Side-chain edits to a minibinder against an ester cyclase

The starting design is a 65-residue minibinder that lays two helices against an ester cyclase from the Terrabacteria group. The structures and binding effects described here are computed, so however plausible they look, none is a measurement.

Target sequence: MATLDHNKQTVIDFITQAFNDKQPADAVAKYVGPQYIQHDPQSPDGSAAFIQMANGFASQFPQLSIEIKRVIAEGDLVAAHILIHMTPEDRGMAGVEIYRLQDGKIVEHWNVLQPVPETAANANTMF

Starting design: SSAKEEILRRLLRMYLYFRKQYDDNDDDDDDDDDDDADDLSEIAKYPMGFVMKLIMMFAQEMQNQ

The two are predicted to dock like this:
């Protein structure tokens, strides 16, 4: 199996376990390496802060779900195009989560997020 | 919409929860434990800024309704 396919699957499994399965500490233990370099200026660095954030969302939004629309990998980077529903009725947020992997483990994270608007100039959706 | 109002309410509750954890560690400056609240790793555990970012994003969407 190519390293790119493994890295894609690692990111898919990480997102699924941390957010959809509501097990962020277990997901970090399995899929995150010795560091988690955070590039969102609104988020603290490191996996401990990630676990706190994800546990908070699990508590306040027990039906939060993330749908992974597509995954692209090149070199040591994986980008996941996602739809986040905070509740089942929520129109959602579109996101791109970018991870760098080292030795098959996540070590670095970037993202952009954008609410799905009520109206759009086209009928194609953000996905 | 009422769905967005519920999300904002829950995000605010989440923010206040993290704010309380931060304040309790920072304000608990008695003789029980002499430096926990000032540890940058303890402060870094509280993603209040990210929750506030989401609050601002959803609040902006309500203005456009």
């Amino acid at each position: 199996m190519a390293t790119l396919d493994h890295n894609k699957q690692t990111v898919i499994d990480f997102i699924t376990q941390a957010f959809n399965d509501k097990q962020p500490a277990d997901a970090v233990a399995k899929y995150v390496g010795p560091q988690y370099i955070q590039h969102d200026p609104q988020s603290p660095d490191g996996s401990a802060a990630f676990i706190q954030m994800a546990n908070g969302f699990a508590s306040q939004f027990p039906q939060l779900s993330i749908e992974i629309k597509r995954v692209i990998a090149e070199g040591d980077l994986v980008a996941a195009h996602i739809l986040i529903h905070m509740t089942p009725e929520d129109r959602g947020m579109a996101g791109v989560e970018i991870y760098r992997l080292q030795d098959g483990k996540i070590v670095e994270h970037w993202n952009v997020l954008q609410p799905v608007p009520e109206t759009a100039a086209n009928a194609n959706t953000m996905f | 919409s009422s769905a967005k109002e519920e999300i904002l309410r829950r995000l605010l509750r989440m923010y206040l929860y993290f704010r309380k954890q931060y304040d309790d560690n920072d304000d608990d400056d008695d003789d029980d434990d002499d430096d926990d609240a000032d540890d940058l790793s303890e402060i870094a555990k509280y993603p209040m800024g990210f929750v506030m970012k989401l609050i601002m994003m959803f609040a902006q969407e309500m203005q456009n309704q």

The binder's first helix sets Ile7, Leu11 and Met14 against a greasy patch around target Phe57 and Phe61. On the second helix, Phe50 nestles among target Gln42, Met53, Phe57 and Leu113, making a backbone-to-backbone hydrogen bond with that glutamine. Binder Lys53 forms a salt bridge with target Asp40. Each candidate edits the binder in the best design so far and is compared with that design.

The first candidate changes phenylalanine 50 to leucine, and the predicted strength of binding shrinks. No reliable bound arrangement emerges. Leucine is hydrophobic but smaller, and probably cannot fill the space the ring occupies.

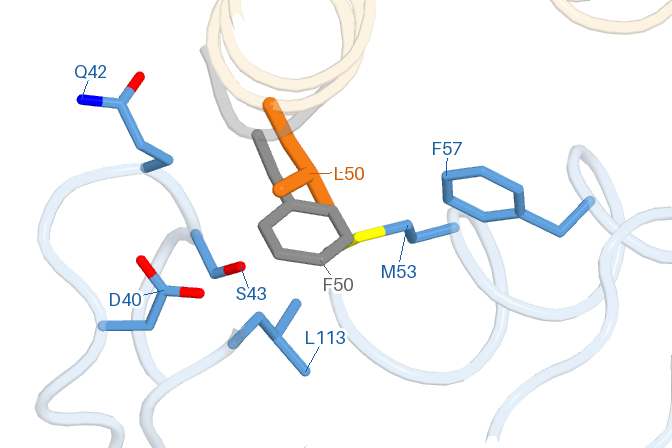
Phenylalanine 50 to leucine near target Gln42, Met53, Phe57 and Leu113, with the old side chain gray, the new one orange and target residues blue. Each close-up shows one of several predicted models, with close polar atoms joined by dashes; the description keeps to bonds found in a majority of the models.

The variant with phenylalanine 58 to tyrosine is predicted to bind better. The old ring touches only target Met93. Tyrosine keeps that contact, reaches target Met86 and hydrogen bonds to target Asp90. A ring with a polar tip seems well suited to a spot where methionines border an acidic residue. This becomes the best design so far.

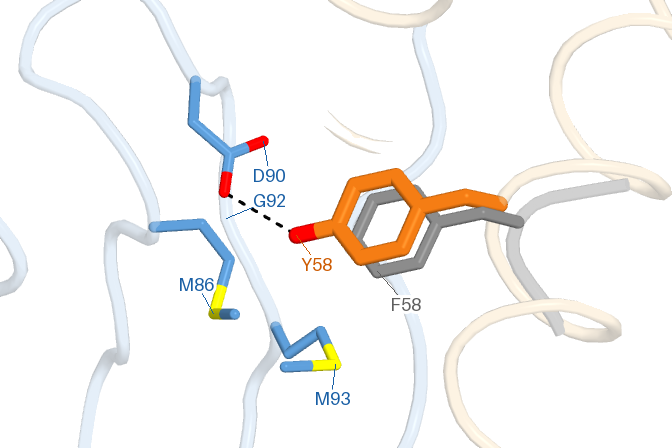
Phenylalanine 58 to tyrosine beside target Met86, Asp90 and Met93.

Carrying alanine 3 to valine and proline 47 to leucine, the binder is expected to attach far less firmly. Valine rests against target Glu89, and leucine adds target Gln52 to the proline's contact with Met53. However, binder Phe50 loses its backbone hydrogen bond and its contact with target Leu113. The new contacts may come at the cost of unseating that ring, though neither edit can be singled out.

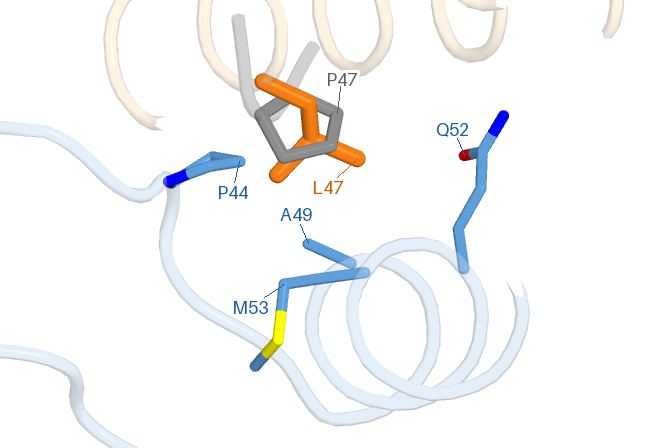
Proline 47 to leucine near target Gln52 and Met53.

With phenylalanine 50 to tyrosine, lysine 53 to glutamate and methionine 57 to arginine, predicted binding falls sharply. The complex cannot be modelled with confidence. Glutamate would face target Asp40 with a like charge, and arginine would bring a charge to where methionine lies against target Met93, Leu113 and Pro115. Either could be costly, but the three edits are not separated.

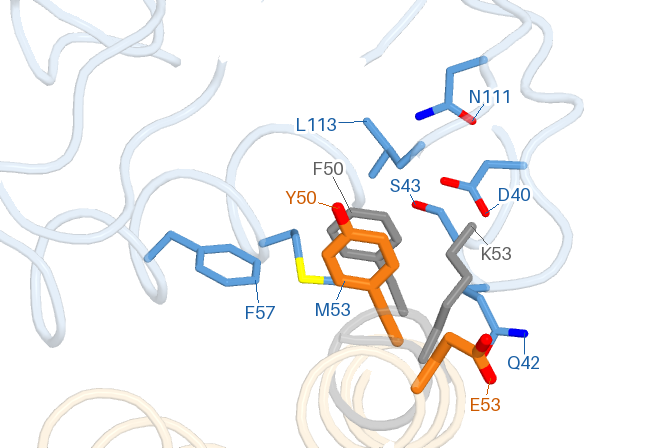
Phenylalanine 50 to tyrosine and lysine 53 to glutamate near target Asp40, Gln42 and Phe57.

The phenylalanine 50 to serine variant is predicted to bind much worse, again without a dependable placement. Serine is small and polar, so it presumably leaves the hydrophobic surface of target Met53 and Phe57 uncovered.

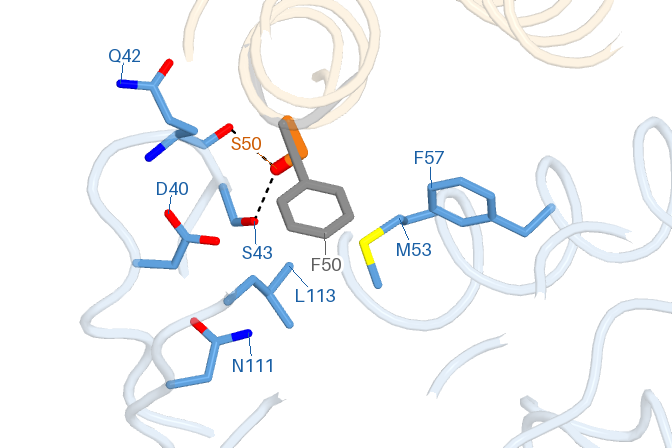
Phenylalanine 50 to serine near target Gln42, Met53, Phe57 and Leu113.

Given aspartate 38 to alanine, leucine 40 to glutamine, glutamate 42 to arginine and leucine 54 to phenylalanine, the binder should hold more firmly in the model. The first three positions make no lasting target contact before or after. Phe54 keeps the leucine's contacts with target Phe57 and Met93 and extends to Met86 and Leu113. Better filling of this hollow is a likely explanation, although the other edits also make the binder less negative and may contribute. All four carry forward.

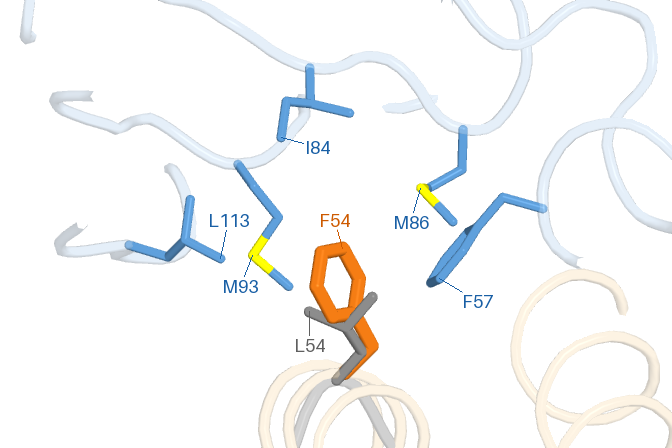
Leucine 54 to phenylalanine among target Phe57, Met86, Met93 and Leu113.

For alanine 3 to valine, glycine 49 to threonine and glutamine 60 to glycine together, computed binding weakens. Valine meets target Glu89 and threonine meets target Gln42, while binder Phe50 gains Gln42 but loses target Asp40 and Leu113. Position 60 stays clear of the target, though a flexible glycine there could loosen the helix.

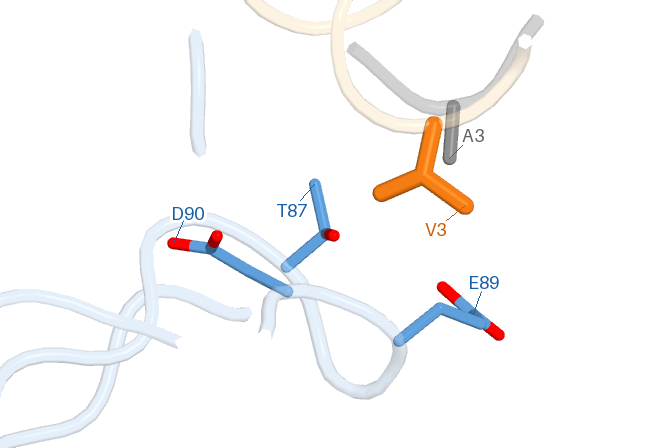
Alanine 3 to valine near target Thr87, Glu89 and Asp90.

The variant with glycine 49 to threonine alone is predicted to bind far worse. Glycine just grazes target Gln42, and with threonine the binder finds no trustworthy position. Crowding is conceivable, but threonine fits there in the previous candidate, so the cause is unclear.

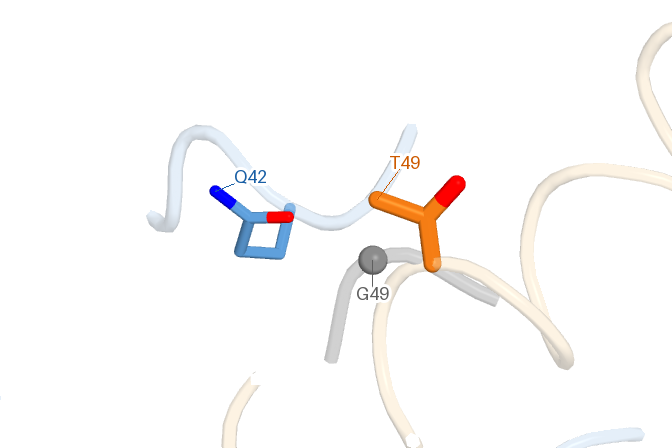
Glycine 49 to threonine beside target Gln42.

Carrying proline 47 to leucine with glycine 49 to threonine, the binder is expected to attach less firmly. Leucine reaches target Gln52 as well as Met53, while threonine only brushes target Gln42. Binder Tyr46 settles on target Pro44, but binder Phe18 leaves target Gln52 and Phe50 leaves target Leu113.

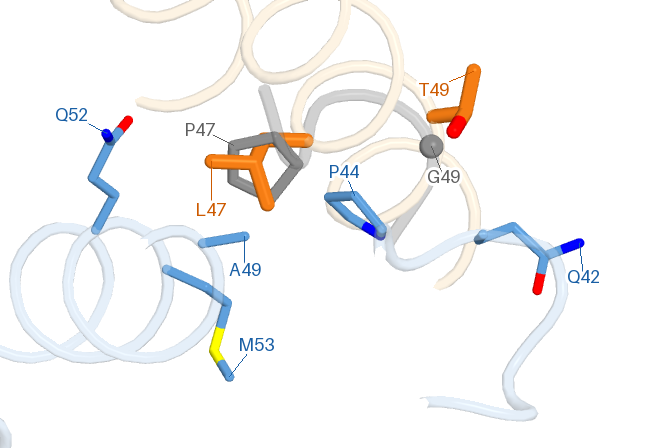
Proline 47 to leucine and glycine 49 to threonine near target Gln42, Gln52 and Met53.

For proline 47 to leucine by itself, predicted binding also declines. The same contacts come and go, so the leucine is enough to cause that rearrangement. One possibility is that it fits awkwardly alongside the bulky binder Tyr46.

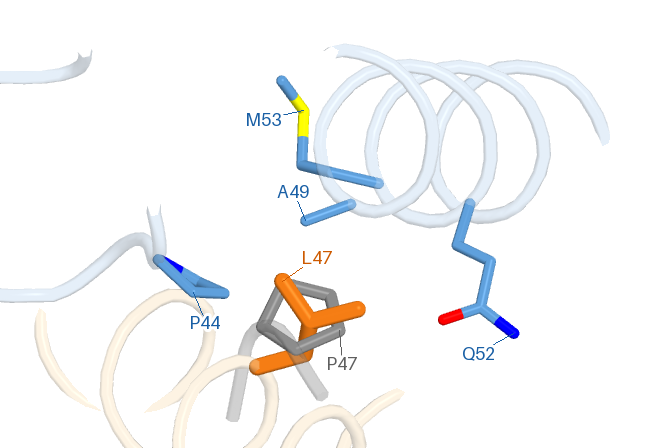
Proline 47 to leucine near target Pro44, Gln52 and Met53.

The glutamate 61 to methionine variant binds about equally in the prediction. Both side chains lean on target Pro115, so making this loop residue hydrophobic seems to add little. The glutamate stays.

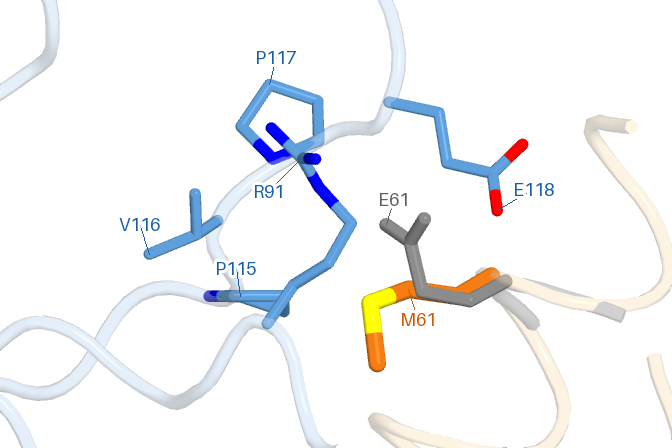
Glutamate 61 to methionine beside target Pro115.

With tyrosine 46 to glycine and proline 47 to leucine, the binder is predicted to attach more firmly. Leu47 now spans target Pro44, Gln52 and Met53. Binder Ile43 reaches target Ala49, and Phe50 picks up target Gln42 and Ser43. Since leucine alone is unfavorable, removing the tyrosine makes the difference, perhaps by letting the helix settle closer. Binder Phe18 and Phe50 lose Gln52 and Leu113 here too, so those losses alone do not explain the earlier declines. Both edits carry forward.

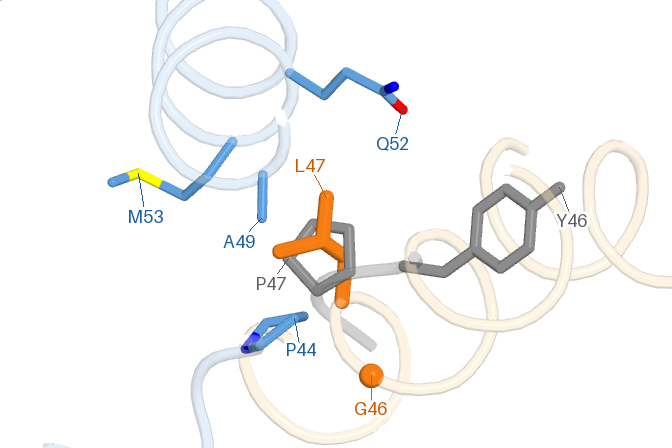
Tyrosine 46 to glycine and proline 47 to leucine near target Pro44, Ala49, Gln52 and Met53.

For arginine 13 to asparagine, glutamine 21 to lysine and glycine 49 to threonine, predicted binding holds about steady. Asparagine sits against target Gln60, lysine hydrogen bonds to target Gln52, and threonine touches target Gln42. These added polar contacts may simply replace interactions with water. None of the edits is kept.

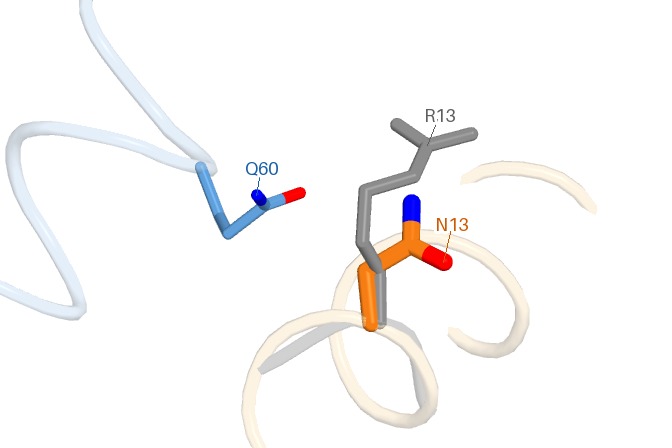
Arginine 13 to asparagine beside target Gln60.

The variant with arginine 13 to lysine and phenylalanine 50 to tyrosine is expected to bind about as well. Lysine lies against target Gln60, and tyrosine keeps the phenylalanine's contacts and backbone hydrogen bond. Position 50 apparently accepts either ring here, which casts more suspicion on the charge edits that accompanied tyrosine earlier. The best design so far is unchanged.

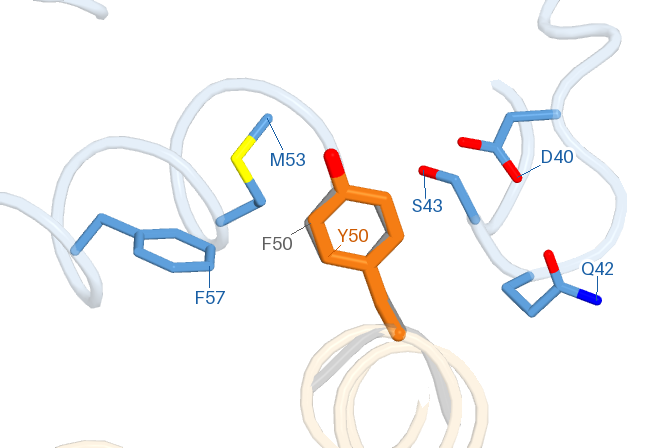
Phenylalanine 50 to tyrosine among target Gln42, Ser43, Met53 and Phe57.

Carrying arginine 13 to tyrosine and leucine 47 to arginine, the binder is predicted to attach much less firmly. Tyrosine rests on target Gln60. Arg47 hydrogen bonds to target Gln52 but gives up Pro44 and Met53, while binder Ile43 and Phe50 lose target Ala49 and Ser43, respectively. Trading hydrophobic packing for a polar contact is the likely cost, though the tyrosine may share responsibility.

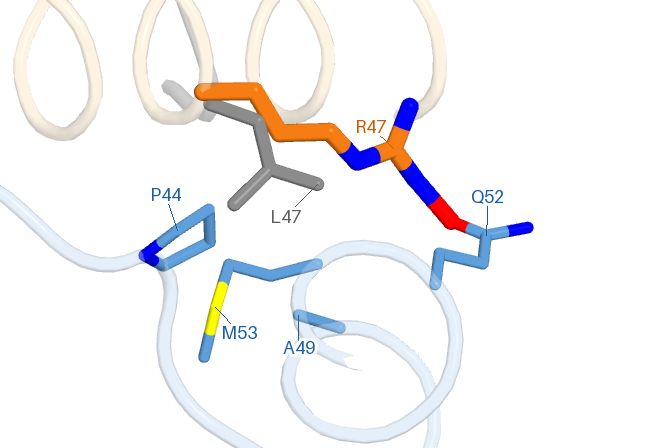
Leucine 47 to arginine near target Pro44, Gln52 and Met53.

With aspartate 35 to proline, serine 41 to valine and glycine 49 to threonine, the computed strength of binding grows. Positions 35 and 41 stay off the target, while threonine sits against target Gln42. Binder Arg42 gains a hydrogen bond to the backbone of target Asp45, and Ile43 adds target Ala48 and Gln52. The noncontacting edits may help position the helix, but no single edit can take the credit. All three are kept.

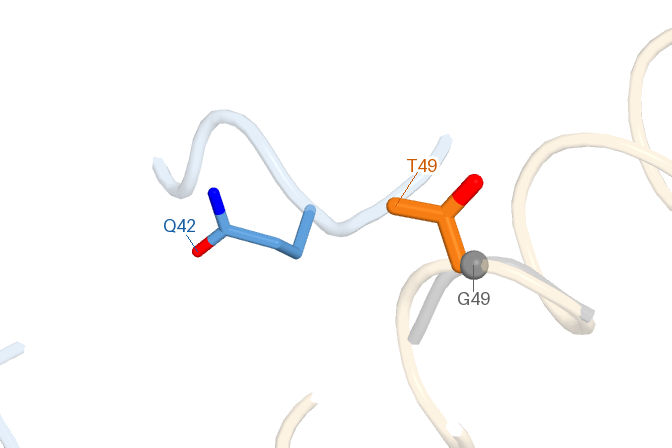
Glycine 49 to threonine next to target Gln42.

That candidate is the best overall, with a confidently modelled interface and far better predicted binding than the start. It also inherits Ala38, Gln40, Arg42, Gly46, Leu47, Phe54 and Tyr58.

Final design: SSAKEEILRRLLRMYLYFRKQYDDNDDDDDDDDDPDAADQVRIAKGLMTFVMKFIMMYAQEMQNQ

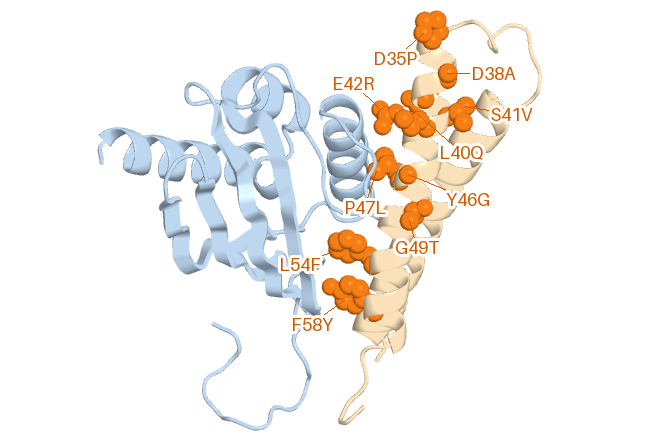
The final complex, with the target pale blue, the binder pale orange and side chains that differ from the start as orange spheres.

For this target, the predictions favor a hydrophobic core with polar contacts around its edge. Binder position 50 wants an aromatic ring against target Met53 and Phe57, and position 58 favors a tyrosine that reaches target Asp90. Phe54 covers target Phe57, Met86 and Leu113, though it was only tried with other edits. Binder Ile7, Arg10, Leu11 and Met14 carry the first helix's contacts and were never varied.

The predictions favor leucine at 47 when glycine replaces tyrosine at 46. Threonine at 49 likewise depends on the surrounding sequence, while positions 13 and 61 show no clear gain from the edits tried. They argue against leucine or serine at 50 and, less certainly, against valine at 3, arginine at 47 or 57, and reversing the charge of binder Lys53 opposite target Asp40.